# Fitting a minibinder to an alphaproteobacterial regulator

Let's begin with the surface our binder covers. The target is a regulator from Alphaproteobacteria, and the site combines a helix face rich in alanine and leucine with a neighbouring strand and loop.

Here is the target: MNAARKSTIAVVDDDVRVLESIEDLLESAGHSVRLFSSPQSLLERDVLRKIDCLIADIGMPVVDGFELRRRARNVRPDLPVIFITARHEAADQRRAAAESHHGFFRKPFDASALLAAVALAVLASSRGE

And here is our 63-residue starting binder: NSPGSFMSPEERADPLFQRVGRALEAYLEAERRGSLVSPAETERLRRETVRLYREFEARRAAQ

A model of the two together, with the target as the first chain:
């Protein structure tokens, strides 16, 4: 992507096919990607400090994406979070819009829109202007 | 776009957001070209993209 440093995007989803699809997309745009099939390994302090953006599935069992965002931001208050979901419930959509300014996407998602959201999230969270 | 897009149709048509999109494209192109574009120009494009995006966000928040 750039000469300075690749952005590192974490993706958490319990569906391996989704993880691989998003990984392929993000890597094609030049991002480094870390995949997590569960929230627990992502929530380690060392991991959270090394990522620039989190893409989180809302519908994960046990710890859903909203709860994951809250826990991750307890360690990294400035971490951009983009939600993804297979669910079409209006309550989830309203909650995601209220909790994340960086994006909310239903599966299957628009690839160019997701890439743009990631790029803007990373840029907005980088060094000051 | 699908109902899962992070922007409504009205927001996507917003002239300020369209400027954000064009600025982002210019920045990403400069990054792809690498050493063919000066680091100062790439940084200027990055700052402009961030400035416009923050302006857009601030306007949304003022509603």
């Amino acid at each position: 992507m750039n000469a300075a440093r690749k952005s590192t995007i974490a993706v958490v989803d319990d569906d391996v096919r989704v993880l691989e699809s998003i990984e392929d997309l993000l890597e094609s745009a030049g991002h480094s990607v870390r995949l997590f099939s569960s929230p627990q390994s992502l929530l380690e302090r060392d991991v959270l400090r090394k990522i620039d953006c989190l893409i989180a599935d809302i519908g994960m069992p046990v710890v859903d994406g909203f709860e994951l965002r809250r826990r991750a931001r307890n360690v990294r208050p400035d971490l951009p979070v983009i939600f993804i979901t297979a669910r079409h419930e209006a309550a989830d959509q309203r909650r995601a819009a209220a909790e994340s300014h960086h994006g909310f996407f239903r599966k299957p998602f628009d690839a160019s829109a997701l890439l743009a959201a990631v790029a803007l999230a990373v840029l907005a969270s980088s060094r000051g202007e | 776009n699908s109902p899962g897009s992070f922007m409504s149709p009205e927001e996507r048509a917003d002239p300020l957001f369209q400027r954000v999109g064009r600025a982002l494209e210019a920045y990403l192109e400069a990054e792809r070209r690498g050493s063919l574009v000066s680091p100062a120009e790439t940084e200027r494009l990055r700052r402009e993209t961030v400035r416009l995006y923050r302006e857009f966000e601030a306007r949304r928040a003022a509603q």

The binder has an N-terminal loop and two main helices. From the loop, F6 lies against target G103, F105 and A117. In helix 1, V20, L24 and Y27 together cover target A116, L120 and L123. In helix 2, R46 and V50 meet target L123, Y53 rests on target L120 and A124, and R54 hydrogen-bonds to the backbone of that alanine.

Every structure and outcome here is computed, and none has been tested by experiment. Each mutant is built on the current lead and compared with it.

## 1. L28W+R54H

With L28W+R54H, predicted affinity is lower. Binder L28, in helix 1, has no stable target contact to lose, whereas R54 bonds to the backbone of target A124. Histidine may be too short for that bond, but the mutant cannot be placed reliably, and either edit could be responsible.

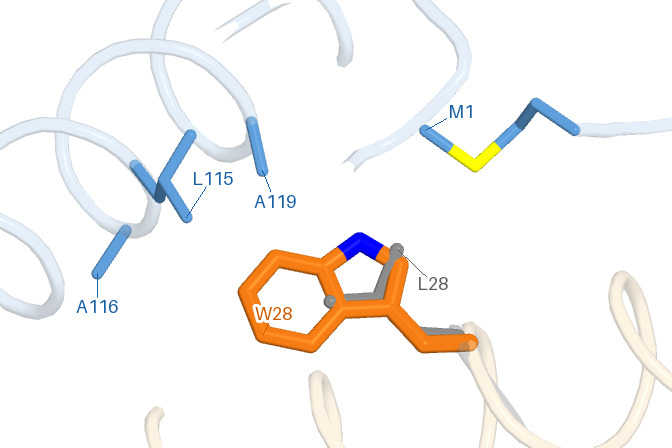
L28W overlaid on the earlier pose, with the old side chain gray, the new one orange, and target M1, L115, A116 and A119 blue. Only one of the repeated predictions is pictured each time, with dashes for its possible hydrogen bonds; the discussion ignores those that don't recur across predictions.

## 2. E57L

E57L makes the modelled interaction much stronger. The glutamate, in helix 2, only grazes target H101, and leucine only grazes H101 and H102. But binder Y53 now packs against target H102 and hydrogen-bonds to it, so a nonpolar neighbour may help the tyrosine settle. This becomes the current lead.

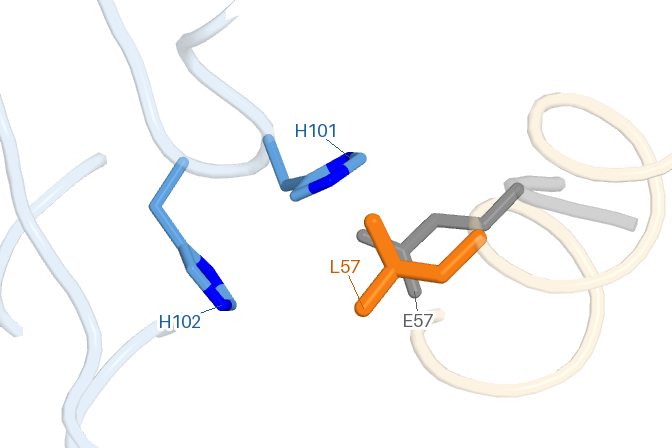
E57L beside target H101 and H102.

## 3. F6T+R46E

For F6T+R46E, the predicted effect is strongly negative. Threonine removes the loop's ring from target G103, F105 and A117, while glutamate shortens the side chain on target L123 and reverses its charge. Both could spoil nonpolar packing, though we have no dependable pose to check.

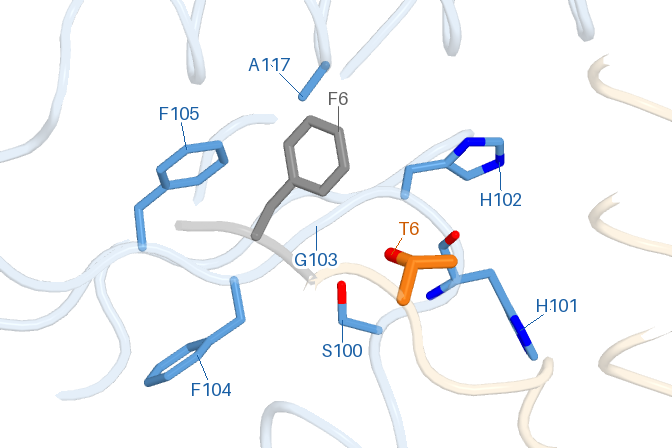
F6T overlaid on the earlier pose, with target S100 through F105 and A117.

## 4. Y53N

Y53N sends predicted affinity far lower. In the current lead, this helix 2 tyrosine spans target H102, L120 and A124 and hydrogen-bonds to the histidine. The mutant finds no convincing position. Asparagine can form hydrogen bonds too, but presumably lacks the ring's reach and broad surface.

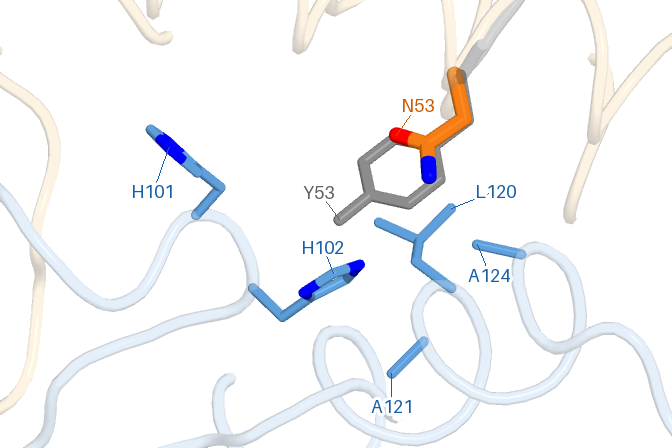
Y53N among target H101, H102, L120, A121 and A124.

## 5. R54Y

With R54Y, the modelled interaction gets weaker. In the current lead, the arginine bonds to the backbones of target A124, G128 and E129. Tyrosine keeps only the A124 bond, adding some packing there. The binder shifts, and its Y53 stops packing against target H102. A flexible arginine seems better suited to this end of the target helix.

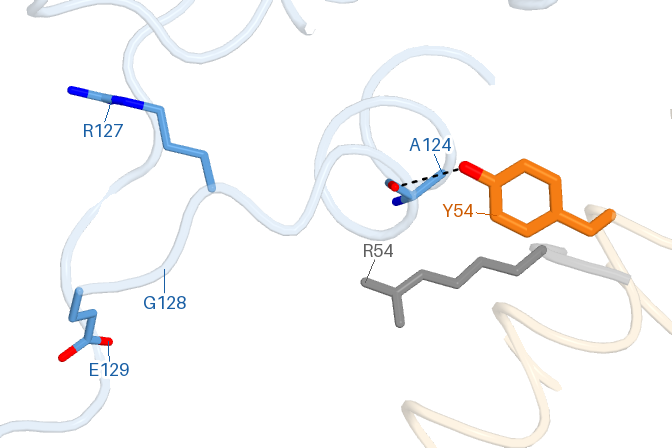
R54Y near target A124, R127, G128 and E129.

## 6. S2L+S5E

Now take S2L+S5E: predicted affinity is higher. Both serines sit in the binder's loop and hardly reach the target strand. L2 now lies against target Q93 and F104, while E5 meets F104 and forms a salt bridge with target R106. Nonpolar contact and charge pairing may both contribute, and we carry both edits forward.

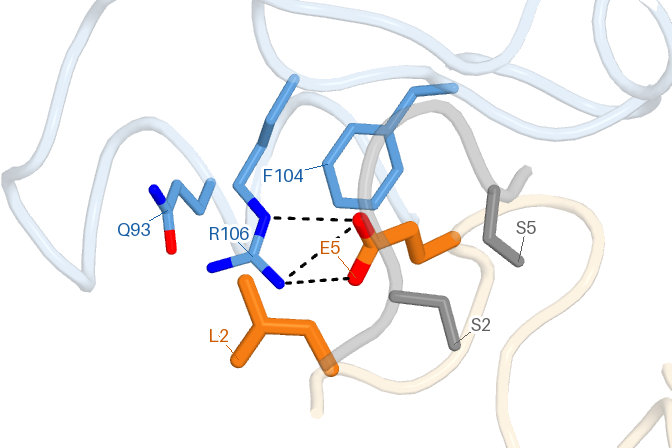
S2L+S5E with target Q93, F104 and R106, the old binder overlaid on the new pose.

## 7. T49K

T49K has a large negative predicted effect. The threonine, in helix 2, just brushes target L120 and L123. Lysine leaves us without a trustworthy pose, probably because a long, charged side chain is hard to accommodate beside those leucines.

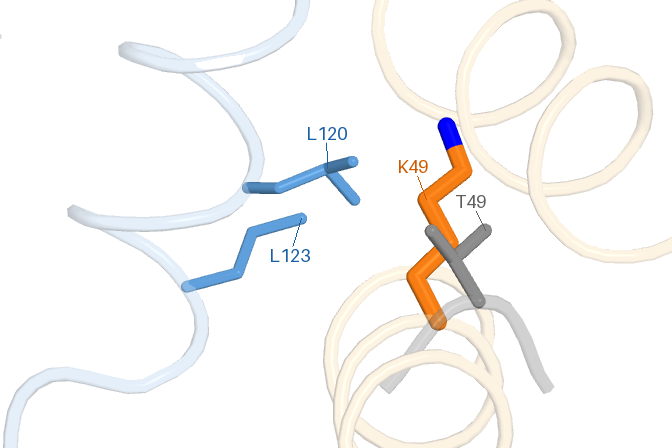
T49K beside target L120 and L123.

## 8. G4P+E5S

G4P+E5S weakens the modelled interaction. The backbone hydrogen bond from binder G4 to target F104 disappears, consistent with proline's restricted backbone and missing amide hydrogen. Serine still touches F104 but gives up the salt bridge to target R106. A new bridge between binder R54 and target E129 apparently cannot compensate.

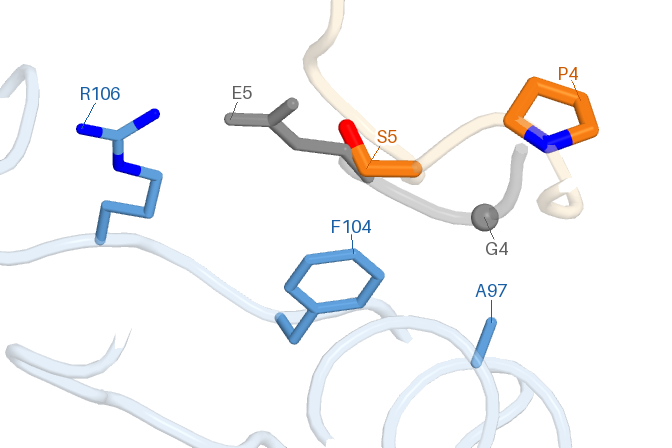
G4P+E5S with target A97, F104 and R106.

## 9. Y53L+R54I

Predicted affinity is much lower for Y53L+R54I. Both replacements are hydrophobic, but neither side chain can make the hydrogen bonds that helix 2 offers to target H102 and the A124 backbone. That is a plausible cause, although the mutant's placement is uncertain and we cannot separate the edits.

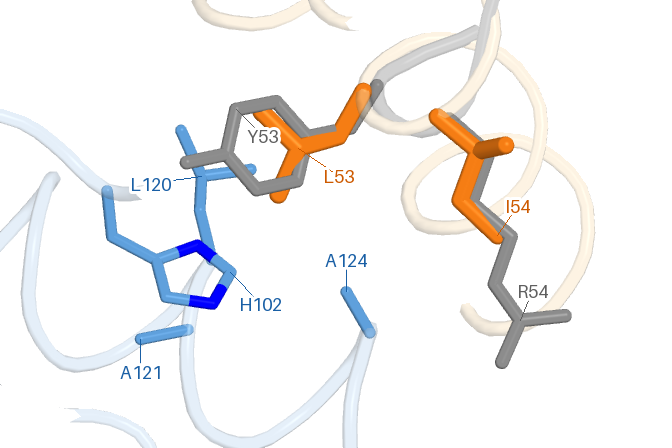
Y53L+R54I overlaid on the earlier pose, with target H102, L120, A121 and A124.

## 10. L2I+R60E

The predicted effect of L2I+R60E is positive. Isoleucine keeps the loop's contacts with target Q93 and F104 and adds R106. In helix 2, glutamate gives up the arginine's bond to the backbone of target H101. Elsewhere, binder F17 gains contact with target L120 as F6 loses it, and binder T49 settles against target L123. The gain may reflect this repacking, but neither edit can take sole credit. Both enter the current lead.

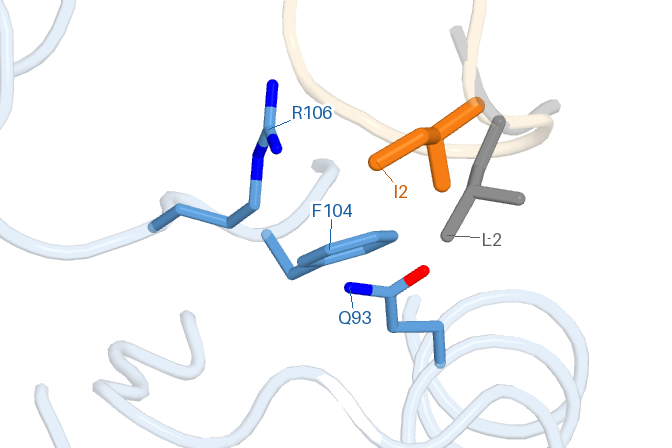
L2I with target Q93, F104 and R106.

## 11. G4Y+V20L

With G4Y+V20L, the modelled interaction gets far weaker. Tyrosine loses glycine's backbone bond to target F104 and only skims A97 and F104. In helix 1, L20 still meets target L120, but binder F17 no longer does. Extra bulk may disturb the fit at either position.

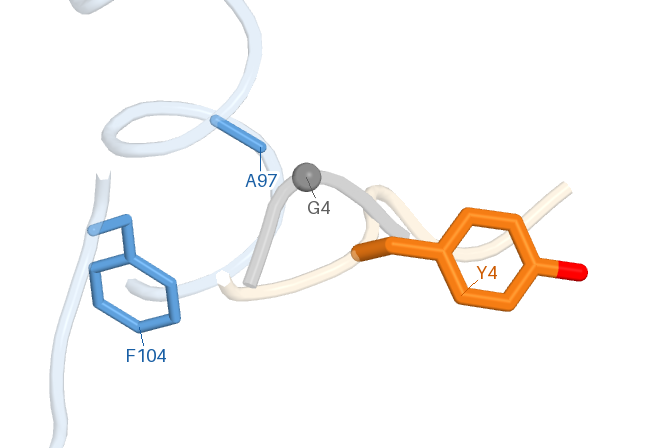
G4Y near target A97 and F104.

## 12. V20I+L24P

V20I+L24P lowers predicted affinity sharply. In the current lead, both positions touch target L120, and L24 also covers target A116 and A119. No reliable pose emerges. Proline tends to break helices, making it the likelier cause, but this pair does not isolate it.

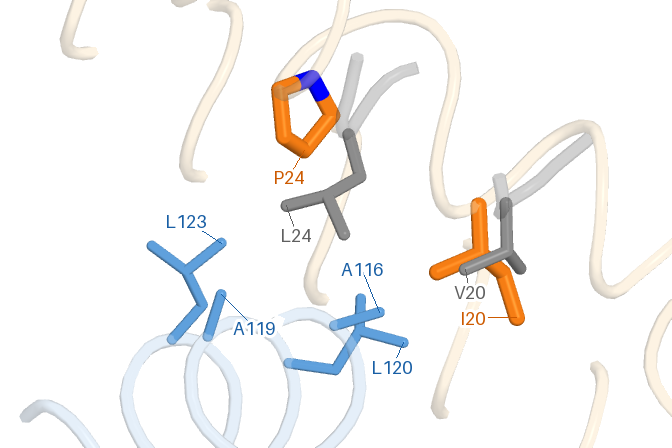
V20I+L24P overlaid on the earlier pose, with target A116, A119, L120 and L123.

## 13. L24F

For L24F, the predicted effect is strongly negative. The ring keeps target A119 and L120 but trades A116 for L123. Over in the binder's loop, G4 loses its bond to target F104, and F6 leaves target A116. Despite added contacts with target H101 through G103, the larger residue seems to disturb how helix and loop sit together.

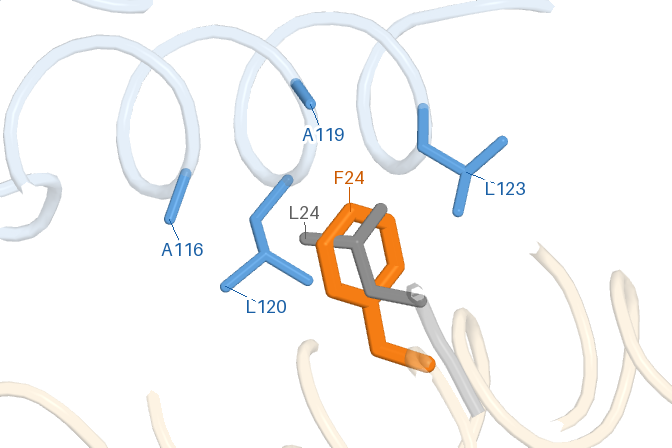
L24F against target A116, A119, L120 and L123.

## 14. E5A+E43Q

E5A+E43Q gives a weaker modelled interaction. Alanine cannot pair with target R106 and scarcely reaches F104. The binder shifts, losing its G4 backbone bond and some packing by F6 and F17. Position 43, in helix 2, has no lasting target contact either way, so we may suspect E5A without proving it.

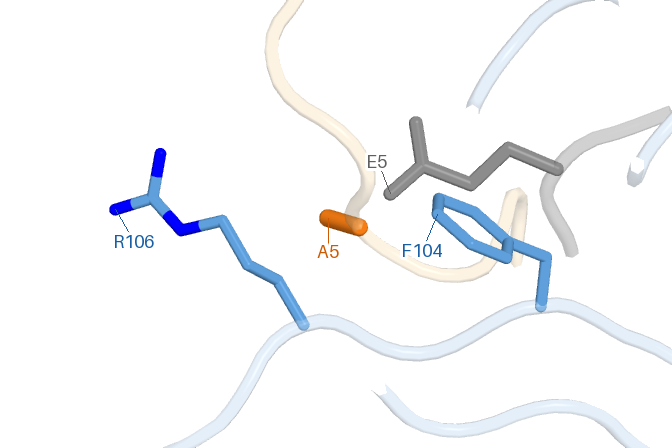
E5A with target F104 and R106, the old binder overlaid on the new pose.

## 15. F6S+V50N

With F6S+V50N, predicted affinity is far lower. Binder F6 shares a backbone hydrogen bond with target F104 and lays its ring across F105, A113, A116 and A117. Serine merely rests against F104, and the binder moves. N50 still touches target L123, but offers it a polar amide. Both edits plausibly cost hydrophobic contact.

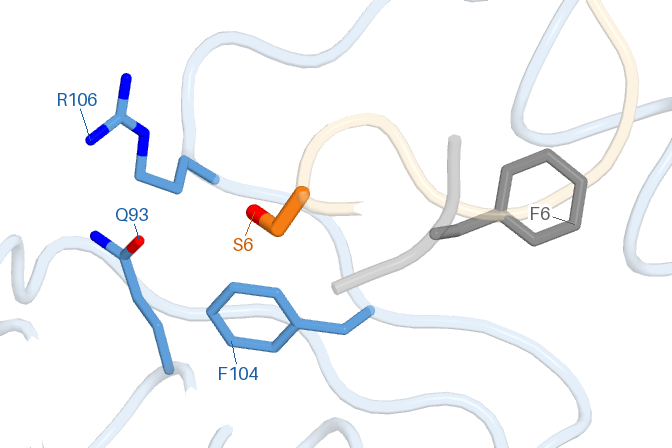
F6S with target Q93, F104 and R106, the old binder overlaid on the new pose.

## 16. P39K+T49K

P39K+T49K makes the modelled interaction much weaker. Binder P39, in helix 2, has no consistent target partner, while T49 rests on target L123. The mutant cannot be positioned with confidence. T49K alone did the same in an earlier lead, so it may be sufficient here.

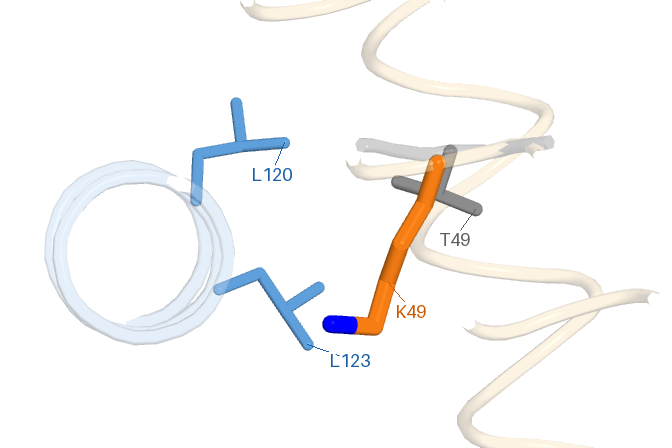
T49K overlaid on the earlier pose, with target L120 and L123.

## 17. E5N

E5N has a negative predicted effect. Shorter, neutral asparagine loses the salt bridge to target R106 and only brushes the strand. The binder's G4 backbone bond goes too, with some F6 and F17 packing, although L57 gains contact with target H101 and H102. This suggests that glutamate helps hold the loop in place.

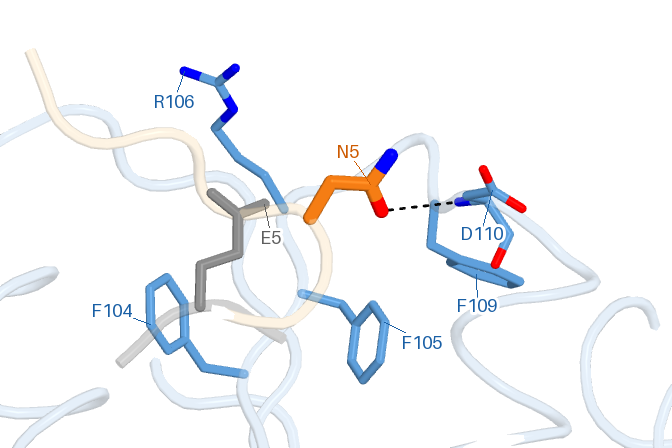
E5N with target F104, F105, R106, F109 and D110, the old binder overlaid on the new pose.

## What this target wants from a binder

The best design of the series is mutant 10, which carries S2I+S5E+E57L+R60E relative to the start and has far higher predicted affinity.

Here is its sequence: NIPGEFMSPEERADPLFQRVGRALEAYLEAERRGSLVSPAETERLRRETVRLYREFLAREAAQ

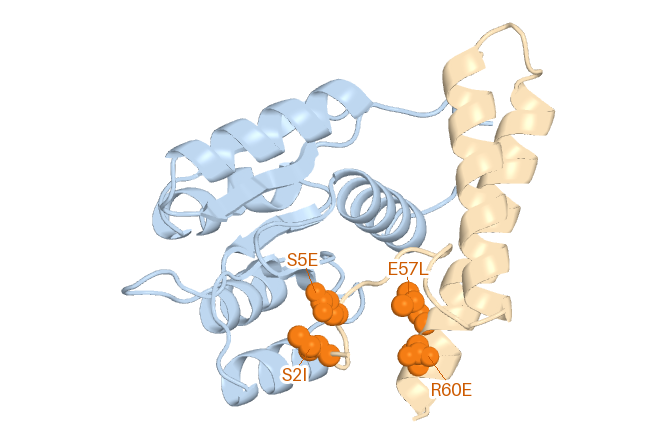
The final complex, with the target pale blue, the binder pale orange, and side chains that differ from the start as orange spheres.

So what do the predictions favor? Along the target strand, they favor a close-fitting binder loop: a branched hydrophobic residue at 2, glycine at 4 for a backbone bond to target F104, glutamate at 5 for target R106, and phenylalanine at 6 to span strand and helix.

Over target L120 and L123, they favor snug packing from binder F17, V20, L24, Y27, R46, T49 and V50. Farther along helix 2, they favor tyrosine at 53 for target H102, leucine beside it at 57, and arginine at 54 for the backbone of target A124.

The clearest things to avoid come from single edits: lysine at 49, phenylalanine at 24, asparagine at 53 and, less severely, asparagine at 5 or tyrosine at 54. Paired edits also caution against replacing G4, shrinking F6 or putting proline at 24 in the binder's first helix.